# Redesigning a nanobody against a DUF669 domain-containing protein, swap by swap

The target is a bacterial DUF669 domain-containing protein.

Target sequence: MNTNDEYYNQTFRLAGVTFDNPNGTSRQQLLEDIKCFRGSNGYDYKKGELTVNLVKYKFEDEDAIRVEVGISKDILGNISRKDLPFLLENYDYIHDIPNLDVYYGTPYGCSITVTFKNPDYIPPAPVVEEVAIEEPVITEPQNKEKSNNKTGFFSKLFKKK

Starting nanobody, numbered sequentially along the chain: QVQLVESGGGLVQAGGSLRLSCTASGRTSSIYQMAWFRQAPGKEREFLATVYWDNGFTYYMDSVKGRFTISRDKGKNTVYLQMDSLKPEDTAVYYCTADLWDSPFDEYWGQGTQVTVSS

Modelled complex:
Amino acid sequence: MNTNDEYYNQTFRLAGVTFDNPNGTSRQQLLEDIKCFRGSNGYDYKKGELTVNLVKYKFEDEDAIRVEVGISKDILGNISRKDLPFLLENYDYIHDIPNLDVYYGTPYGCSITVTFKNPDYIPPAPVVEEVAIEEPVITEPQNKEKSNNKTGFFSKLFKKK
Amino acid sequence: QVQLVESGGGLVQAGGSLRLSCTASGRTSSIYQMAWFRQAPGKEREFLATVYWDNGFTYYMDSVKGRFTISRDKGKNTVYLQMDSLKPEDTAVYYCTADLWDSPFDEYWGQGTQVTVSS
């Protein structure tokens, strides 16, 4: 992963969108229904009520990921062979799925945008403000010291959650 | 409809280098992702590396990470695989693939190019 941001997005084109589900549900019909209920050009997950999930499962004893939508958890498609290793390695870093797009076509295509937490992100250290009190020239012997001490944050304040 | 043509394969000594190229033609404005696979004799096809077309993000399988570098030239609709520190175990037919954004169909495949690494 070649980013230093705390979060990053990646968009994945779904595979298998022309098949019917085992329960007989047509994935093409699901895509059409999503397209017709949402705005000008397709489903906008950020604005809609449609829940989108990436679900791990076993296919012939191999790990795979499918995309499920809605309360009934209808399958729209699968993560392709090219995307699968990346998504499996980063599955625990999935933060959000802000977008699902359905493309006009015969047949329809579909993509999802996934937000990942960057596991290599190092947050910036908090700024430690120094409380410095400088006094004017002192004419008496004093043990006062110019304060350059930091008013410290302790490291436990850097922890998430 | 995308056609893919690989080139750059051949015979090379162990420890040597090769650069594969794959040029896409046809409906190239919809390219979402290109990738390299290989198939060694008697083995199943193995995914190696991919590049996402718009943002240039890459991913490598551990077997080639650090030795192989995938890159792209969007202007030429071409993906490259720079293969360094080649081993006899890298001997295979290498295939280029492409996926298109608005196509629900499977990826498009090239015909493959042979890479043979001698000891």

Every effect below was worked out by comparing how a structure prediction model scored the interfaces; the structures are computed too, and nothing here was measured.

## Q33E

The first variant changed Gln33, in CDR1, to glutamate. It was predicted to destabilize the complex strongly, so the starting design remained the working design. Gln33 had rested against the target's Lys82 and hydrogen-bonded to the target's Asp83. The model could not place the variant reliably, so the contacts of Glu33 are unknown. A likely reason for the loss is charge: glutamate is negative, and so is Asp83, whereas glutamine is neutral.

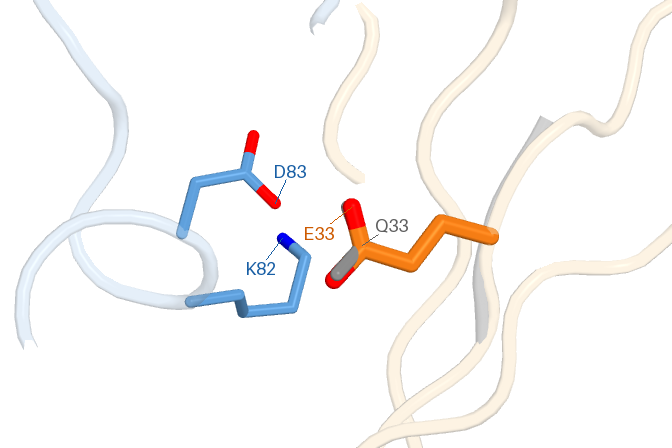
Q33E, with the old side chain in gray, the new one in orange and the target's Lys82 and Asp83 in blue. In every panel, a dashed line is a polar contact in that particular model; some don't hold up in repeat predictions, and the text doesn't count them.

## N55E and E107Q

This variant paired N55E in CDR2 with E107Q in CDR3, and it was predicted to bind much worse than the working design, which stayed unchanged. Asn55 had made only slight contact with the target's Gln10. Glu107 had formed salt bridges with the target's Arg81 and Lys82. No dependable pose came back for either new residue. Glutamine carries no charge and cannot form a salt bridge, which may account for part of the loss, but the two swaps were not separated.

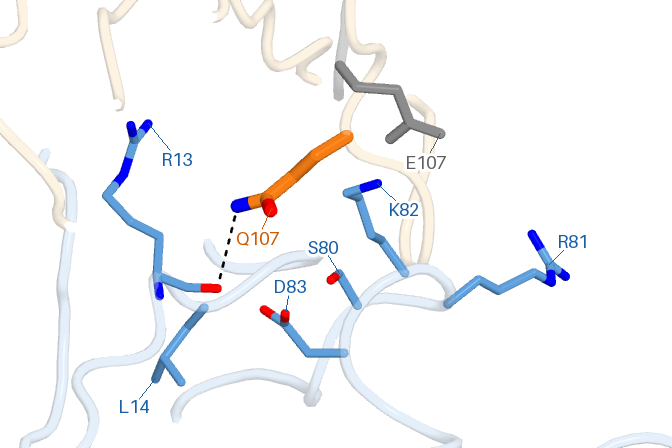
E107Q, shown with the target's Arg13, Leu14, Ser80, Arg81, Lys82 and Asp83.

## F57P and Y59D

Two CDR2 swaps came next, F57P and Y59D. Together they were predicted to destabilize the complex strongly, and neither was kept. Phe57 had only grazed the target's Met1 and Gln10. Tyr59 had been more engaged, lying against the target's Pro85 and Phe86 and hydrogen-bonding to its Glu89. The new contacts could not be modelled with confidence. Asp59 would put a negative charge near Glu89 in place of an aromatic ring, a plausible cause of trouble, though F57P may have contributed.

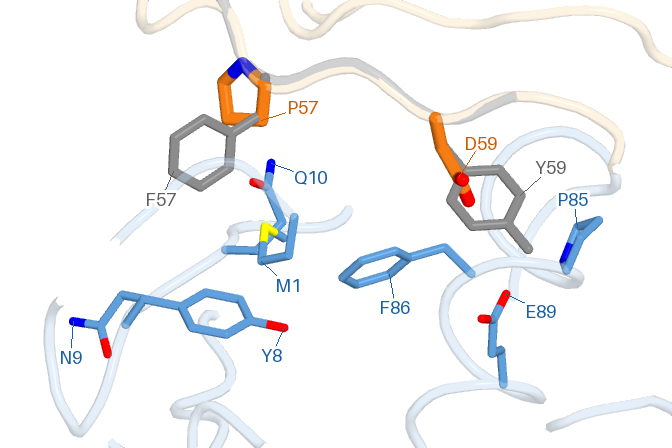
Y59D and F57P, laid onto the earlier design's pose, with the target's Met1, Tyr8, Asn9, Gln10, Pro85, Phe86 and Glu89.

## N55W

Here Asn55 in CDR2 was replaced by tryptophan, with no other change. The variant was predicted to bind much worse, and asparagine stayed in the working design. The old residue had scarcely met the target's Gln10, so its contacts alone do not explain so large a drop. Nor did the model offer a trustworthy position for Trp55. Size is one possible explanation: tryptophan is far bulkier than asparagine, and there may be no room for it here.

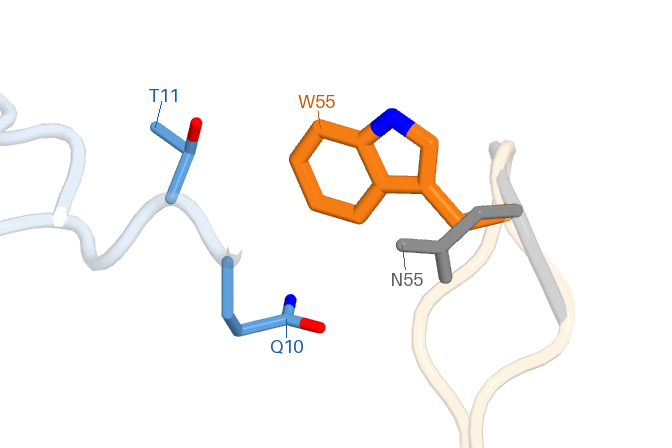
N55W, laid onto the earlier design's pose, with the target's Gln10 and Thr11.

## F57Y and D99T

This variant combined F57Y in CDR2 with D99T in CDR3. It was predicted to destabilize the complex, by a plain margin, and the working design did not change. Phe57 had touched the target's Met1 and Gln10 only lightly. Asp99, by contrast, had formed salt bridges with the target's Arg13 and Lys82. The variant's own contacts remained uncertain. Threonine is uncharged and cannot replace those salt bridges, which probably hurt, but the share due to F57Y is unknown.

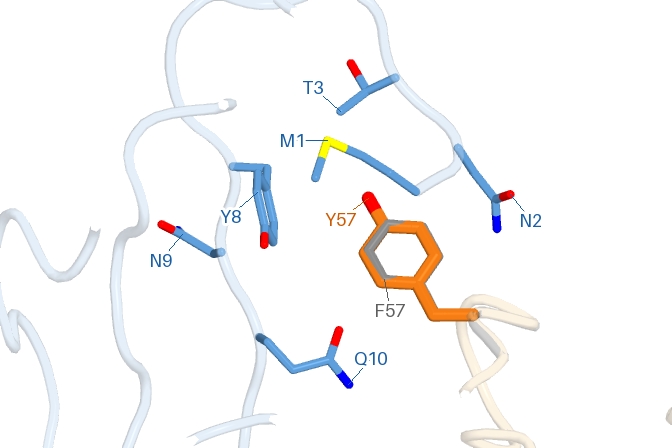
F57Y, shown with the target's Met1, Asn2, Thr3, Tyr8, Asn9 and Gln10.

## D99G, W101Y and D102G

Three CDR3 residues changed at once: D99G, W101Y and D102G. The set was predicted to bind much worse and was dropped. Before the change, Asp99 had its salt bridges to the target's Arg13 and Lys82, Trp101 lay against the target's Thr11, Tyr103 and Ser111, and Asp102 made slight contact with Tyr103 and Gly109. No credible arrangement was predicted afterwards. Glycine has no side chain with which to answer the positive charges, a likely part of the problem, but three simultaneous swaps cannot be told apart.

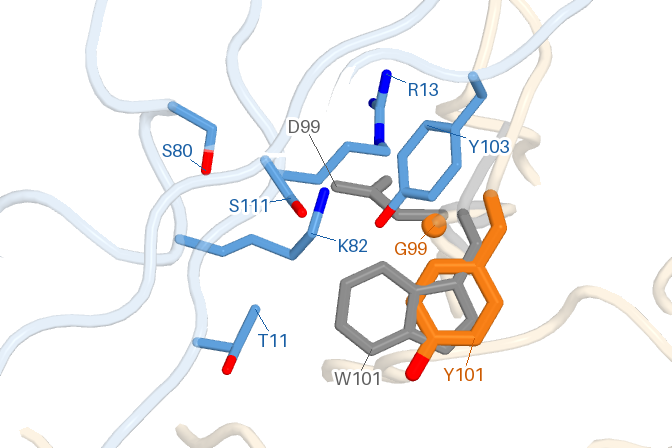
W101Y and D99G, laid onto the earlier design's pose, with the target's Thr11, Arg13, Ser80, Lys82, Tyr103 and Ser111.

## Y52G, Y59P and L100Y

This variant changed two CDR2 tyrosines, by Y52G and Y59P, and one CDR3 residue, by L100Y. It was predicted to destabilize the complex strongly, leaving the working design as it was. Tyr52 had covered the target's Gln10 and hydrogen-bonded to Asp83, while Tyr59 had its contacts with Pro85, Phe86 and Glu89. Leu100 had hydrogen-bonded to the target's Arg13 through its backbone, not its side chain. The new pose was unreliable. Losing two aromatic rings at once may well matter, but the blame cannot be divided.

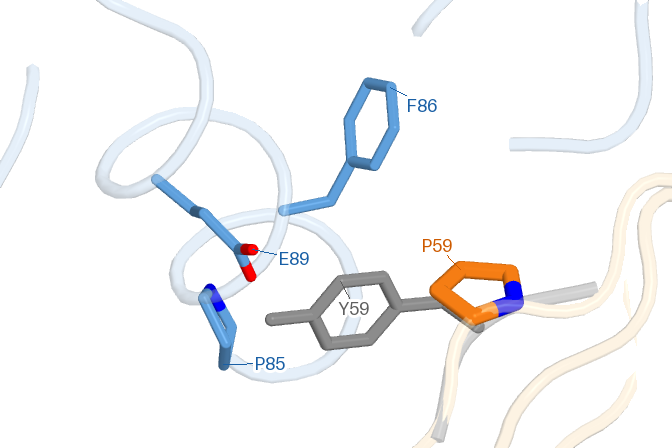
Y59P, laid onto the earlier design's pose, with the target's Pro85, Phe86 and Glu89.

## Y52E and F57S

Two more CDR2 swaps, Y52E and F57S, were tried together. The pair was predicted to bind much worse, and both original residues stayed. Tyr52 had hydrogen-bonded to the target's Asp83 and rested on Gln10; Phe57 had only brushed Met1 and Gln10. What the replacements touch could not be settled. Glutamate at position 52 would bring a negative charge towards Asp83, so repulsion is a reasonable suspect, with the effect of F57S unresolved.

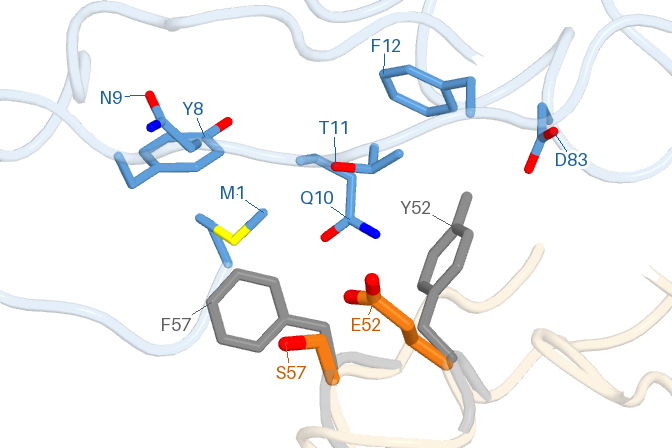
Y52E and F57S, laid onto the earlier design's pose, with the target's Met1, Tyr8, Asn9, Gln10, Thr11, Phe12 and Asp83.

## Y59V

This variant made a single change at Tyr59 in CDR2, to valine. It was predicted to destabilize the complex strongly, so tyrosine was retained. With no other swap present, the predicted loss belongs to this position. Tyr59 had packed against the target's Pro85 and Phe86 and hydrogen-bonded to Glu89, and no firm pose emerged for Val59. Valine is hydrophobic but small and lacks a ring, so it probably covers Pro85 and Phe86 less well.

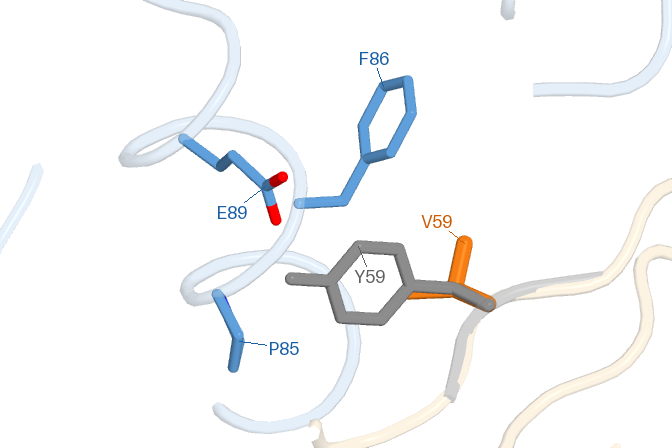
Y59V, laid onto the earlier design's pose, with the target's Pro85, Phe86 and Glu89.

## Y59F, W101M and F105T

One CDR2 swap, Y59F, was joined by two in CDR3, W101M and F105T. The variant was predicted to bind better than the working design, so all three swaps were carried forward. Phe59 kept its packing on the target's Pro85 and Phe86 and now rested against Glu89, without the hydrogen bond. Met101 exchanged contact with Thr11 for contact with Arg13, while keeping Tyr103 and Ser111. Thr105 touched the target only lightly, at Thr18 and Pro107.

Elsewhere, the binder's Phe57 gained packing on the target's Tyr8, Thr97 a hydrogen bond to Lys82 and Pro104 a contact with Gly109, while Ala35 lost Lys82. Phenylalanine retains the ring that packs on Pro85 and Phe86, which may be why losing the hydroxyl was tolerated. Which swap brought the gain is not known.

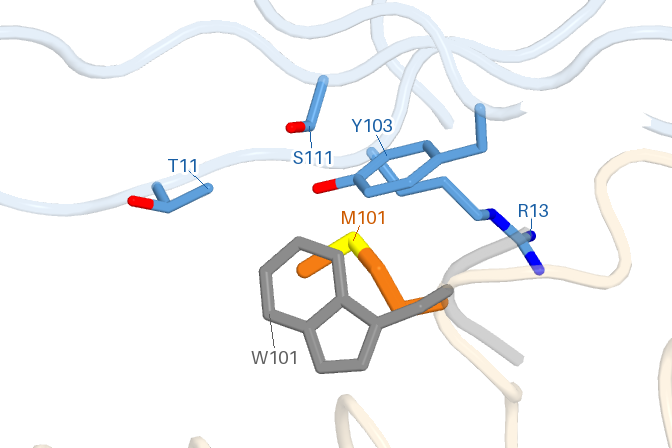
W101M, shown with the target's Thr11, Arg13, Tyr103 and Ser111.

## N55S, F59R and L100M

This variant brought together N55S and F59R in CDR2 and L100M in CDR3. It was predicted to destabilize the complex strongly, and none of the three was adopted. In the working design, Asn55 hydrogen-bonded to the target's Gln10, Phe59 packed on Pro85, Phe86 and Glu89, and the backbone of Leu100 hydrogen-bonded to Arg13. The contacts that replaced these are unclear. Arginine has no aromatic ring to set against Pro85 and Phe86, which may have cost binding, even with Glu89 nearby.

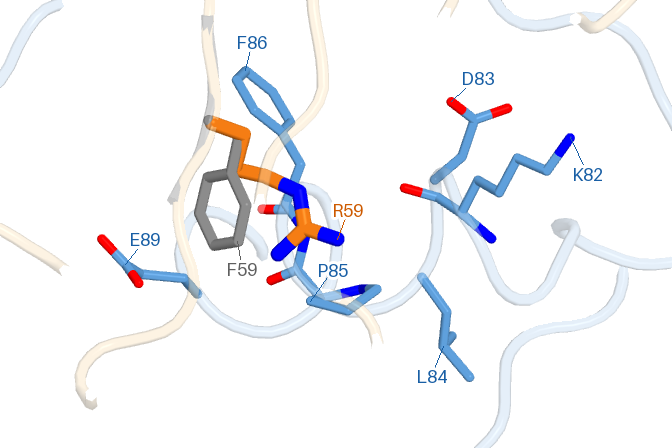
F59R, laid onto the earlier design's pose, with the target's Lys82, Asp83, Leu84, Pro85, Phe86 and Glu89.

## N55D and F57L

Both swaps here, N55D and F57L, fell in CDR2. They were predicted to make binding much worse, so the working design held. Asn55 had been hydrogen-bonded to the target's Gln10, and Phe57 had packed on Met1 and Tyr8. The model did not settle on a pose for the variant. Leucine is hydrophobic but has no aromatic ring to offer Tyr8, a possible weakness; how much N55D added cannot be said.

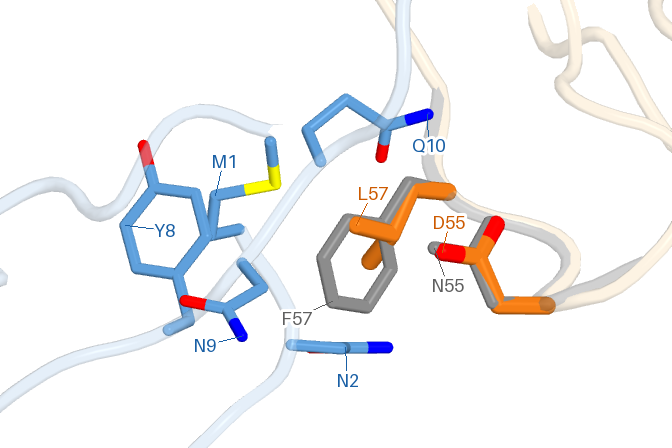
F57L and N55D, laid onto the earlier design's pose, with the target's Met1, Asn2, Tyr8, Asn9 and Gln10.

## Y52P and L100I

Tyr52 in CDR2 became proline and Leu100 in CDR3 became isoleucine. This variant was predicted to destabilize the complex strongly and was set aside. Tyr52 had packed on the target's Gln10 and Asp83 and hydrogen-bonded to Asp83, while Leu100 had met Arg13 through a backbone hydrogen bond. The replacement contacts were not resolved. Proline's side chain has neither a ring of tyrosine's size nor a polar group for Asp83, a likely handicap, though L100I was present too.

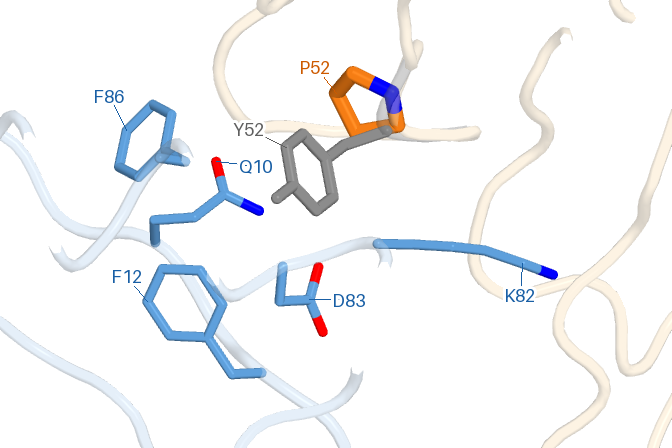
Y52P, laid onto the earlier design's pose, with the target's Gln10, Phe12, Lys82, Asp83 and Phe86.

## D99E

A single CDR3 swap lengthened Asp99 to glutamate. The variant was predicted to bind better, and Glu99 joined the working design. The residue packed on the target's Arg13 and Lys82 and formed salt bridges with both, before and after. Around it, the binder's Tyr32 gained packing on the target's Asp83, Tyr52 on Phe86 and Phe57 on Thr3. Glutamate keeps the negative charge on a longer side chain, which may suit the two positive residues better, although its own listed contacts did not change.

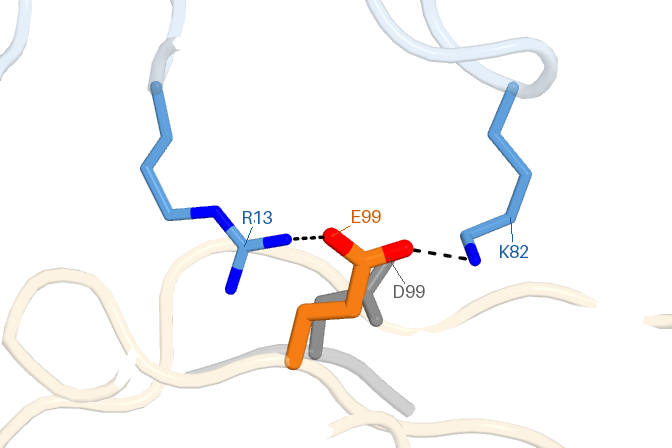
D99E, shown with the target's Arg13 and Lys82.

## N55T, F59Y and E107D

This variant joined N55T and F59Y in CDR2 to E107D in CDR3. It was predicted to bind much worse, and the working design was kept. This time the new contacts could be read. Thr55 preserved the hydrogen bond to the target's Gln10, and Tyr59 still packed on Pro85 and Phe86 but no longer on Glu89. Asp107 gave up the salt bridges to Arg81 and Lys82 for one with Arg13.

Other binder residues shifted as well. Gln33 lost its packing on Lys82, and Phe57 lost Asn2 and Thr3, while Tyr52 gained Phe12, Met101 gained Thr11 and Asp102 gained Tyr103. Aspartate is shorter than glutamate, which may explain the change of partner at position 107, but the contacts do not show which swap did the damage.

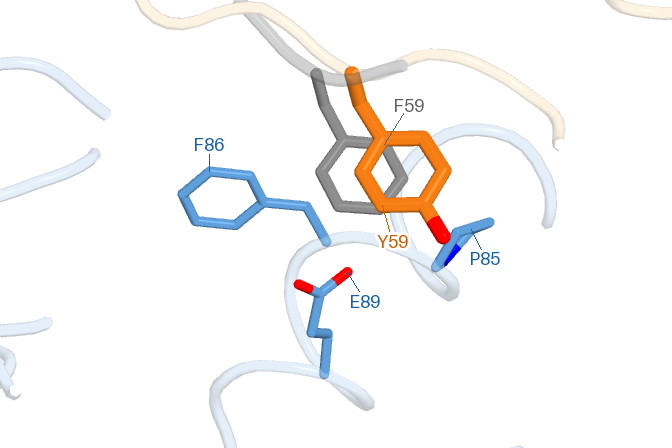
F59Y, shown with the target's Pro85, Phe86 and Glu89.

## Y52W and T105E

Here Y52W in CDR2 was combined with T105E in CDR3. The pair was predicted to stabilize the complex, and both swaps entered the working design. Trp52 kept the hydrogen bond to the target's Asp83 and the packing on Gln10 and Phe86, and added Phe12. Glu105 still packed on Thr18 and gained a hydrogen bond to it. There were small costs: the binder's Phe47 lost Pro85 and Phe59 lost Glu89. Tryptophan's larger aromatic surface may help against Phe12 and Phe86, but the gain belongs to the pair.

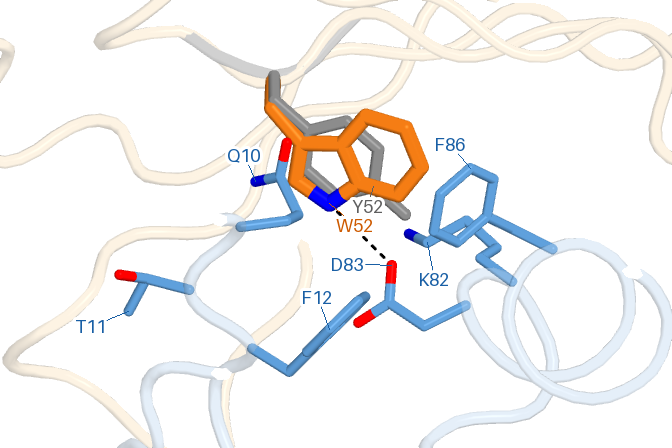
Y52W, shown with the target's Gln10, Thr11, Phe12, Lys82, Asp83 and Phe86.

## Y32M and F57Y

This variant coupled Y32M in CDR1 with F57Y in CDR2. It was predicted to destabilize the complex strongly, so neither swap was retained. Tyr32 had been busy: its side chain hydrogen-bonded to the backbone of the target's Thr11 and Arg13 and to Asp83, and it packed on Phe12 and Arg13. Phe57 had packed on Asn2, Thr3 and Tyr8. The variant's contacts could not be established. Methionine lacks tyrosine's hydroxyl, so those hydrogen bonds would probably be lost, with F57Y an unmeasured partner in the result.

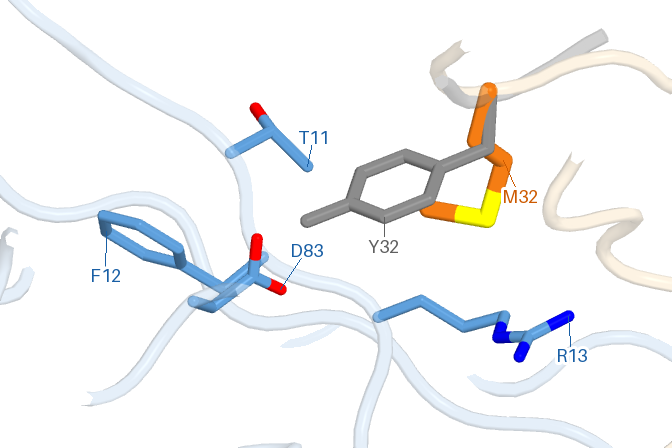
Y32M, laid onto the earlier design's pose, with the target's Thr11, Phe12, Arg13 and Asp83.

## F59L

Phe59 in CDR2 was changed alone, to leucine. The variant was predicted to bind much worse, and phenylalanine stayed. Leu59 still packed on the target's Pro85 and Phe86, and the binder's Gln33 even gained a hydrogen bond to Lys82, while Met61 lost Pro85. These contacts do not account for so large a drop. The missing aromatic ring is the plainest candidate.

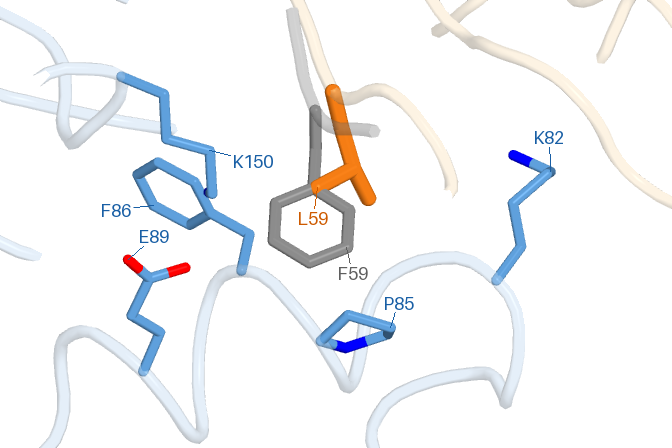
F59L, shown with the target's Lys82, Pro85, Phe86, Glu89 and Lys150.

## The final design

The overall best was the design reached with Y52W and T105E. It differs from the start by Y52W, Y59F, D99E, W101M and F105E, and it is predicted to bind far better than the starting nanobody.

Final nanobody: QVQLVESGGGLVQAGGSLRLSCTASGRTSSIYQMAWFRQAPGKEREFLATVWWDNGFTFYMDSVKGRFTISRDKGKNTVYLQMDSLKPEDTAVYYCTAELMDSPEDEYWGQGTQVTVSS

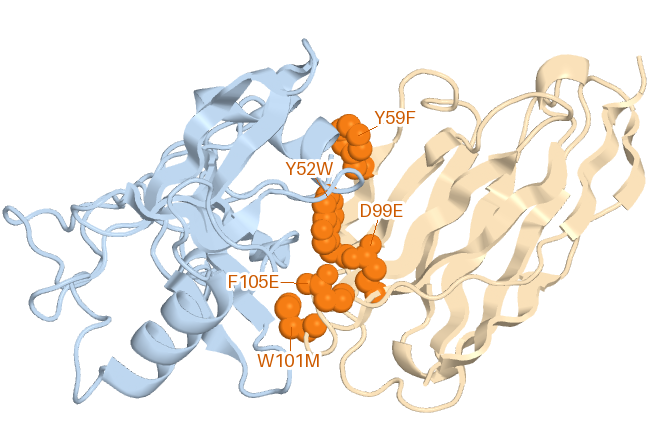
The whole final complex, with the target in pale blue, the binder in pale orange and the side chains that differ from the start as orange spheres.

## What this target wants from a binder

The predictions favor negative charge in CDR3 facing the target's positive Arg13 and Lys82. Glutamate at position 99 did better than aspartate in a clean comparison, and the variants with threonine or glycine there lost, though in company. Glu107 is best kept: glutamine and aspartate both appeared in losing combinations.

Position 59 calls for an aromatic ring against Pro85 and Phe86. Valine and leucine each failed alone, so hydrophobicity by itself seems not to be enough. Phenylalanine serves well in the final design, but its advantage over tyrosine was never isolated. Position 52 also appears to favor a large aromatic residue that can hydrogen-bond to Asp83, and tryptophan came in with a winning pair. Glycine, glutamate and proline there all sat in losing sets.

Near Asp83, an added negative charge looks risky. Q33E failed alone, so glutamine should stay at position 33. Tyr32, with its several hydrogen bonds, also looks worth keeping, though its one replacement was tested alongside another swap.

Asn55 and Phe57 are best left alone. Every variant that changed either one lost, but only N55W was tested singly. Leu100 is a similar case: its contact with Arg13 runs through the backbone, and its three replacements all came in losing combinations, so the role of its side chain remains open. Positions 101 and 105 were more accommodating, with methionine and glutamate in the final design, but their separate contributions are unknown.